A nanobody against TRAF3-interacting protein 1

The site on TRAF3-interacting protein 1 posed a problem of mixed chemistry. Its helices placed charged side chains beside hydrophobic ones, and a neighbouring loop exposed backbone groups, so a binder had to cover nonpolar surface without leaving polar atoms short of partners. All structures and binding effects described here were predicted by computation, and none was measured.

Target sequence: MNGSVAKKTQDTLGKVIKKPPLTEKLLTKPPFRYLHDIFSEVIRTTGFMKGLYVETEMKSDNVKDKDAKIAFLQKAMDVVMLVSGEPLSAKPARIVAGHEPEKTNELLQAIAKCCLNKVCLFGKIHVHVHARSYTTYTHMNTHT

Starting nanobody: EVQLVESGGGLVQAGGSLRLSCVASGIGANLDKMAWYRQPPGNERDWVATIIYDLIEYADSVKGRFTVSRDNAKNTLYLQMNSLEPEDTATYYCWDYKNKIWGQGTLVTVSS

Numbering ran sequentially along each chain and followed no antibody scheme. At the start, the binder's CDR2 lay against target Gly51, Leu52, Lys75, Asp78 and Phe122, among others. CDR1 also reached target Asp78, CDR3 met target Leu82, and the framework touched the target between Phe122 and Tyr134. Each mutant was made from, and compared with, the best design so far, called the reference.

1. With p.Tyr97Ile in CDR3, predicted affinity was lower, and the starting design remained the reference. Binder Tyr97 had rested against target Leu82. A shorter, branched isoleucine may have covered that hydrophobic spot less well than an aromatic ring, but the mutant could not be placed reliably enough to check.

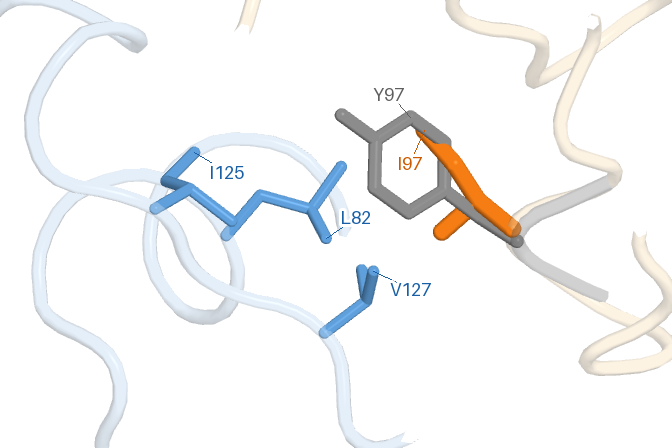
Binder p.Tyr97Ile near target Leu82, Ile125 and Val127, with the old side chain gray, the new one orange and target residues blue. These views use one predicted model apiece and draw its polar contacts as dashes; the text goes by what most predictions agree on, which may be fewer bonds.

2. Together, p.Lys33Met in CDR1 and p.Thr50Ser and p.Leu55Tyr in CDR2 were predicted to boost binding, and this mutant became the reference. Binder Met33 gave up the lysine's salt bridge to target Asp78 but lay against both Asp78 and Leu82, a plausible fit for a flexible, nonpolar chain. Binder Ser50 lost the threonine's contact with target Phe122. Binder Tyr55 kept the backbone hydrogen bond to target Gly51 and the contact with Phe122, while leaving Met49 and Leu52. The nanobody also shifted: its Trp47 left target Phe122 and Gly123, and its Asp54 gained a salt bridge to target Lys75. No single mutation could be credited.

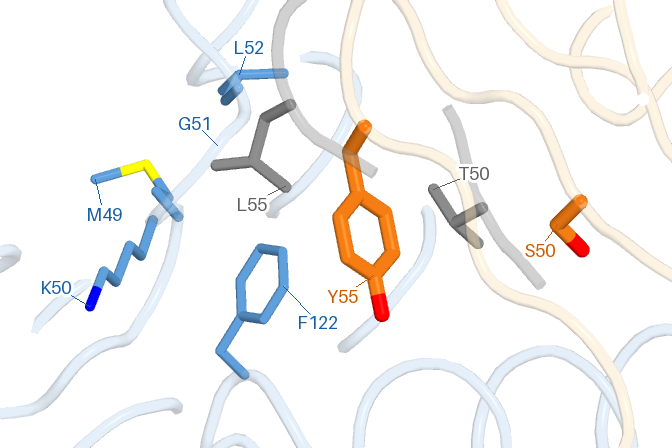
Binder p.Leu55Tyr and p.Thr50Ser with target Met49 to Leu52 and Phe122.

3. The CDR2 mutation p.Tyr53Ile was predicted to diminish binding greatly and was dropped. Binder Tyr53 had nestled against target Leu52, Lys75 and Asp78 and hydrogen-bonded to Asp78. The mutant had no dependable bound structure, but isoleucine offered neither a broad ring nor a hydroxyl, and either loss could have mattered on this partly polar surface.

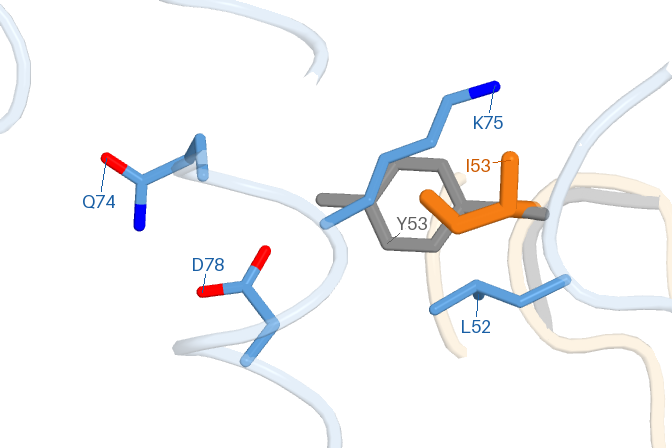
Binder p.Tyr53Ile with target Leu52, Gln74, Lys75 and Asp78.

4. Predicted affinity was higher with p.Asp54Glu and p.Tyr55Arg, and both entered the reference. Binder Asp54 had paired with target Lys75 but sat near the like-charged target Glu57. In a shifted pose, binder Glu54 lay along target Leu52, Tyr53 and Val54 instead. Binder Arg55 preserved the contacts with target Gly51 and Phe122 and added a hydrogen bond to the backbone of Lys50. A long hydrogen-bond donor plausibly suited this loop, although reduced charge repulsion could also have contributed.

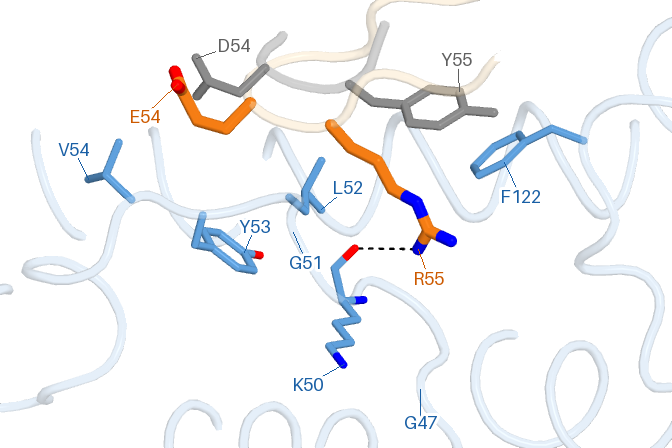
Binder p.Tyr55Arg and p.Asp54Glu with target Lys50 to Val54 and Phe122.

5. Combining p.Ile52Arg, p.Tyr53His and p.Lys100Arg gave far lower predicted affinity, so the reference stood. Binder Ile52 had touched target Phe122, binder Tyr53 had bonded to target Asp78, and binder Lys100 in CDR3 had lacked a steady partner. Placing a charge beside a hydrophobic ring or shortening the aromatic residue might each have been costly, but no reliable complex emerged to show the new contacts.

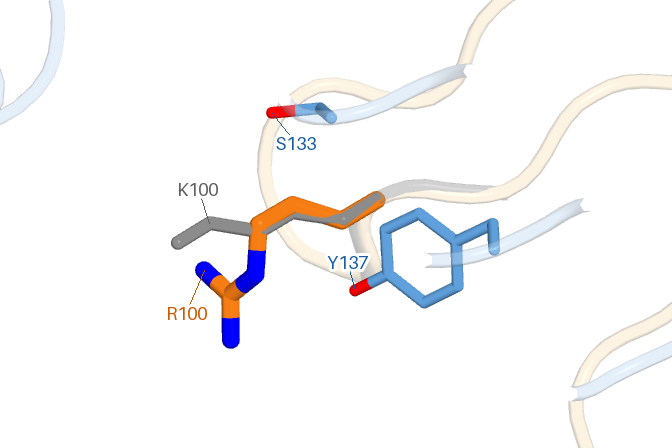
Binder p.Lys100Arg with target Ser133 and Tyr137.

6. The mutant carrying p.Ile52Leu, p.Tyr53Lys and p.Arg55His had much lower predicted affinity and was set aside. Its placement was uncertain, leaving only the old contacts to reason from. Binder Lys53 would have brought positive charge toward target Lys75 in place of a ring, and binder His55 may have been too short to reach the backbone of target Lys50. Even the conservative leucine could have altered the fit against target Phe122.

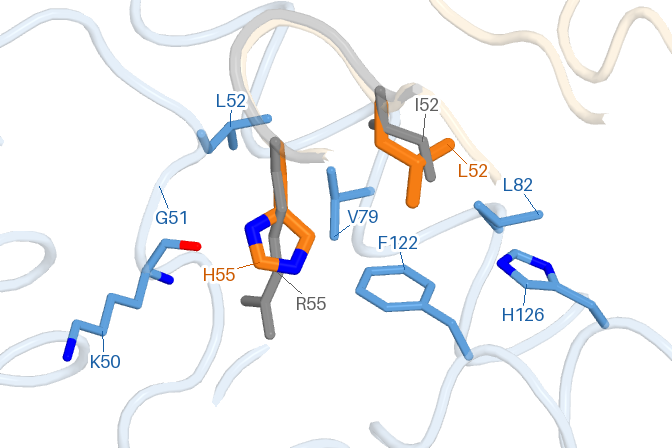
Binder p.Arg55His and p.Ile52Leu with target Lys50, Gly51, Val79 and Phe122.

7. Made together, p.Met33Ala, p.Tyr53Phe and p.Tyr97Phe were predicted to diminish binding sharply, and none was kept. Alanine removed most of the side chain that had covered target Asp78 and Leu82. Binder Phe53 retained a ring but had no hydroxyl to offer target Asp78, and binder Phe97 likewise retained the ring that had met target Leu82. The mutant lacked a trustworthy pose, and with three mutations the value of the hydroxyl at binder position 53 remained unproven.

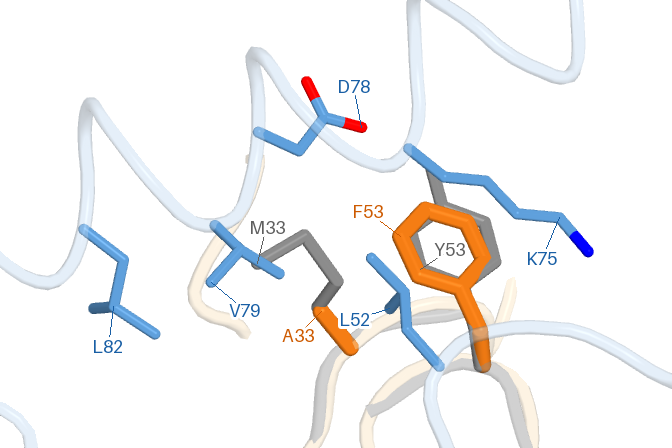
Binder p.Tyr53Phe and p.Met33Ala with target Leu52, Lys75, Asp78 and Leu82.

8. For p.Tyr53Asp, p.Arg55Gln and p.Asn99Gln, predicted affinity was far lower, and the reference was unchanged. Aspartate put a negative charge where binder Tyr53 had bonded to the acidic target Asp78, suggesting repulsion as well as lost packing. Glutamine had less reach toward target Lys50 than arginine, while binder Asn99 had made no lasting contact. These remained inferences, since the mutant's position on the target was unresolved.

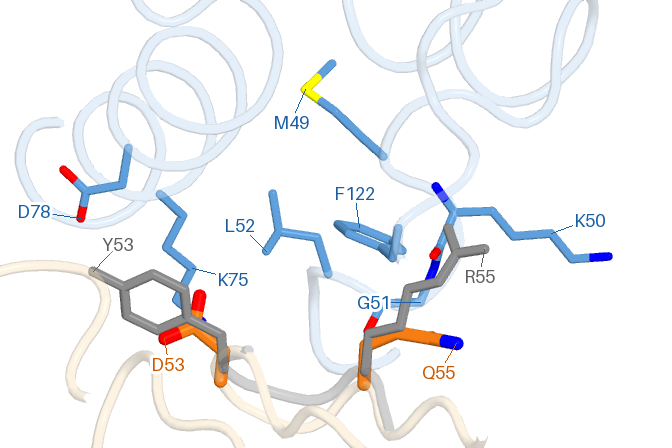
Binder p.Arg55Gln and p.Tyr53Asp with target Lys50, Gly51, Lys75 and Asp78.

9. The CDR3 pair p.Tyr97Phe and p.Asn99Val left predicted affinity essentially unchanged and was not carried forward. Binder Phe97 still met target Leu82 and also reached Ile125, whereas binder Val99, like the asparagine, found no steady partner. The hydroxyl at binder position 97 therefore seemed dispensable, which pointed to the other two mutations as the likelier causes of the loss in mutant 7.

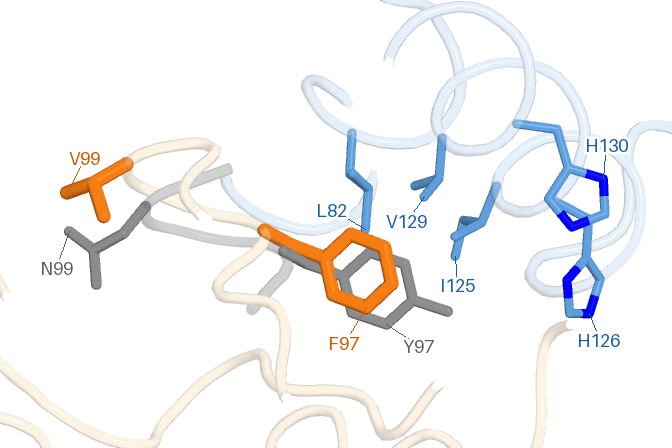
Binder p.Tyr97Phe and p.Asn99Val with target Leu82, Ile125 and Val129.

10. Introducing p.Glu54Trp and p.Ile101Phe was predicted to diminish binding, and the reference stayed. Binder Trp54 kept the glutamate's contacts with target Tyr53 and Val54, lost Leu52 and formed a backbone hydrogen bond with Gly51. Binder Phe101 in CDR3 newly touched target Met140, and binder Arg55 gained a hydrogen bond to the backbone of target Gly47. These changes, mostly gains, did not explain the result.

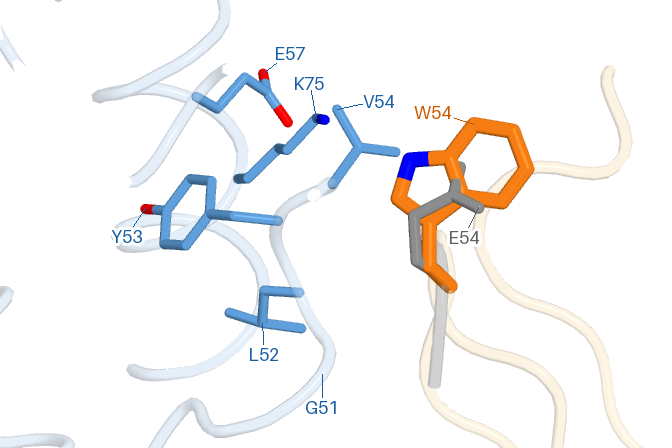
Binder p.Glu54Trp with target Gly51 to Val54, Glu57 and Lys75.

11. Reverting three positions through p.Met33Lys, p.Glu54Asp and p.Arg55Leu made predicted affinity much lower, and the mutant was discarded. It gave up the methionine that had reached target Leu82 and the arginine that had bonded to target Lys50, and it could not be placed with confidence. Because it differed from the starting nanobody only by Ser50, that serine alone seemed unable to account for the earlier gains.

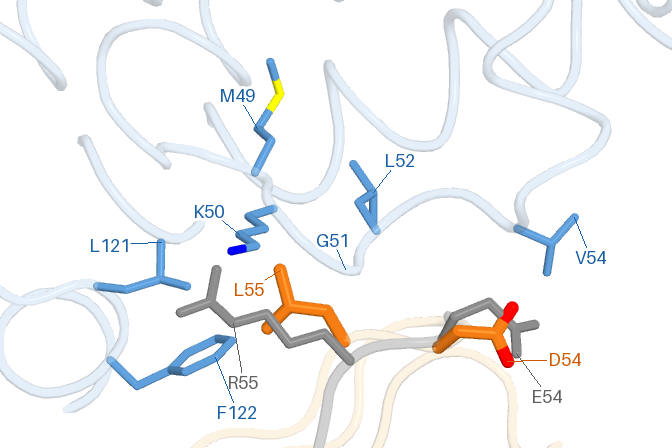
Binder p.Arg55Leu and p.Glu54Asp with target Met49 to Leu52, Val54 and Phe122.

12. On its own, p.Glu54Ser was predicted to boost binding, giving a new reference. Where binder Glu54 had lain against target Leu52, Tyr53 and Val54, the serine only grazed those residues and Gly51. The gain thus came with less contact. A small neutral residue may have spared the cost of stripping water from a carboxylate, or left more room beside the target loop.

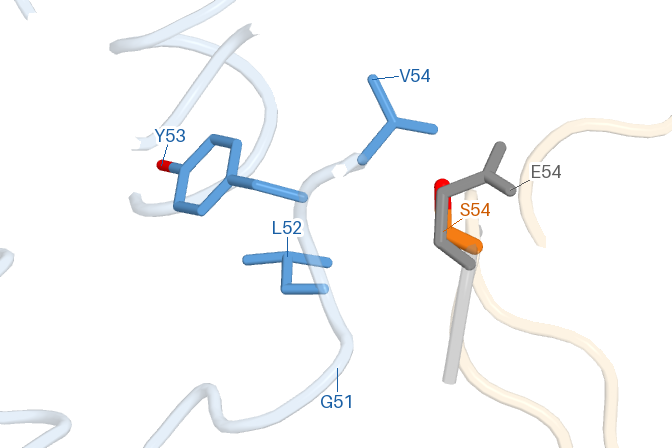
Binder p.Glu54Ser with target Gly51, Leu52, Tyr53 and Val54.

13. Predicted affinity was lower after p.Ser54Asp, so serine was retained. The nanobody shifted, and its Asp54 touched target Val54 and formed a salt bridge with Lys75, but again approached target Glu57. Repulsion and the cost of partly burying a charge may have outweighed the ion pair. This fitted the pattern at binder position 54, where serine had now outperformed both acids in single mutations.

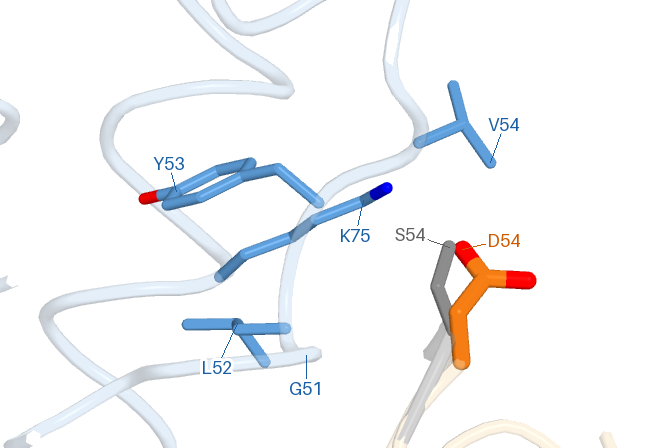
Binder p.Ser54Asp with target Gly51 to Val54 and Lys75.

14. Three adjacent mutations, p.Tyr53Ser, p.Ser54Thr and p.Arg55Tyr, were predicted to diminish binding severely and were not adopted. Binder Ser53 was probably too small to span target Leu52, Lys75 and Asp78, while threonine added a methyl group where contact had been light. Binder Arg55 had by then bonded to the backbones of both target Lys50 and Gly123, a bridge that tyrosine was unlikely to reproduce. No dependable structure was obtained, and the effects could not be separated.

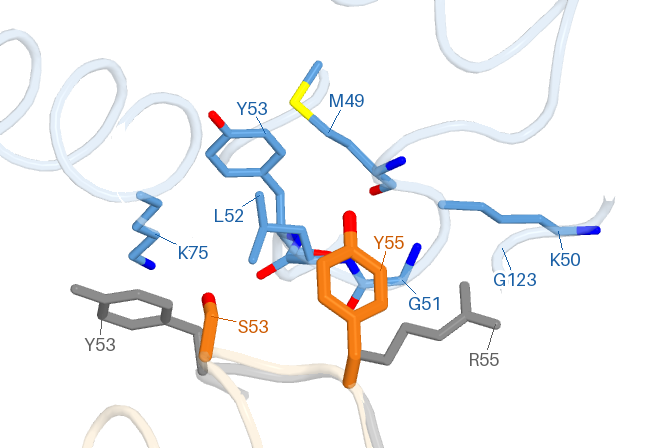
Binder p.Arg55Tyr and p.Tyr53Ser with target Lys50, Leu52, Lys75 and Gly123.

15. With p.Ser50Ala, predicted affinity stayed about the same, and the reference kept its serine. Binder Ser50 had only brushed target His126, and alanine made no consistent contact. The pose moved and framework Tyr37 of the binder met target Val129, without a clear net benefit. The serine hydroxyl appeared to contribute little.

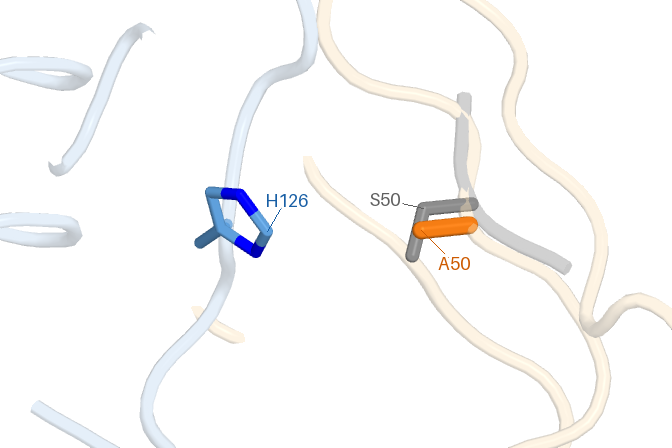
Binder p.Ser50Ala with target His126.

The best design overall was mutant 12, which carried p.Lys33Met, p.Thr50Ser, p.Asp54Ser and p.Leu55Arg relative to the start. Its predicted affinity was far higher than that of the starting nanobody, and its interface was modelled with moderate confidence.

Final nanobody: EVQLVESGGGLVQAGGSLRLSCVASGIGANLDMMAWYRQPPGNERDWVASIIYSRIEYADSVKGRFTVSRDNAKNTLYLQMNSLEPEDTATYYCWDYKNKIWGQGTLVTVSS

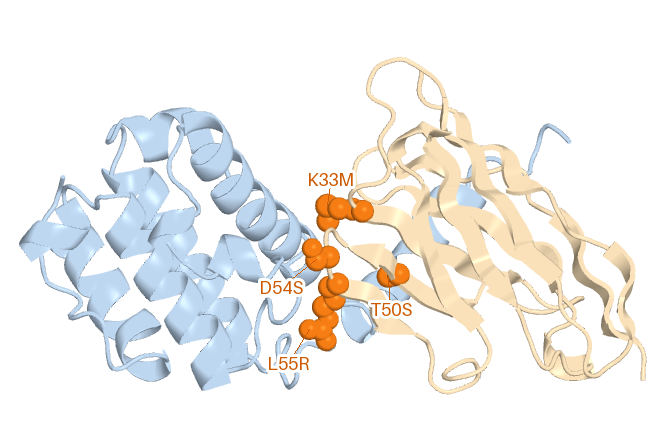
The whole final complex, with the target pale blue, the binder pale orange and side chains that differ from the start as orange spheres.

The predictions favored a binder that engaged both the target helix bearing Lys75, Asp78 and Leu82 and the loop backbone beside it. At binder position 53 they favored tyrosine, which combined packing with a hydrogen bond to target Asp78. Every mutant that replaced it had far lower predicted affinity, although only isoleucine was tested alone. At position 55 they favored arginine, which reached the backbones of target Lys50 and Gly123 while its own backbone paired with Gly51. At position 33 they favored methionine across target Asp78 and Leu82. Neither of those two preferences was isolated by a single mutation.

Elsewhere on the binder, the predictions favored a small neutral serine at position 54 and an aromatic ring at position 97 against target Leu82, while position 50 accepted serine or alanine. Binder Lys98 supplied a salt bridge to target Asp78 in the final model, and framework Tyr37, Glu44 and Trp47 met target His130, Tyr134 and His126, respectively, but none of these was varied. The choices to avoid, by these predictions, were replacing binder Tyr53, removing the ring at position 97, and placing an acid or, less certainly, a bulky residue at position 54.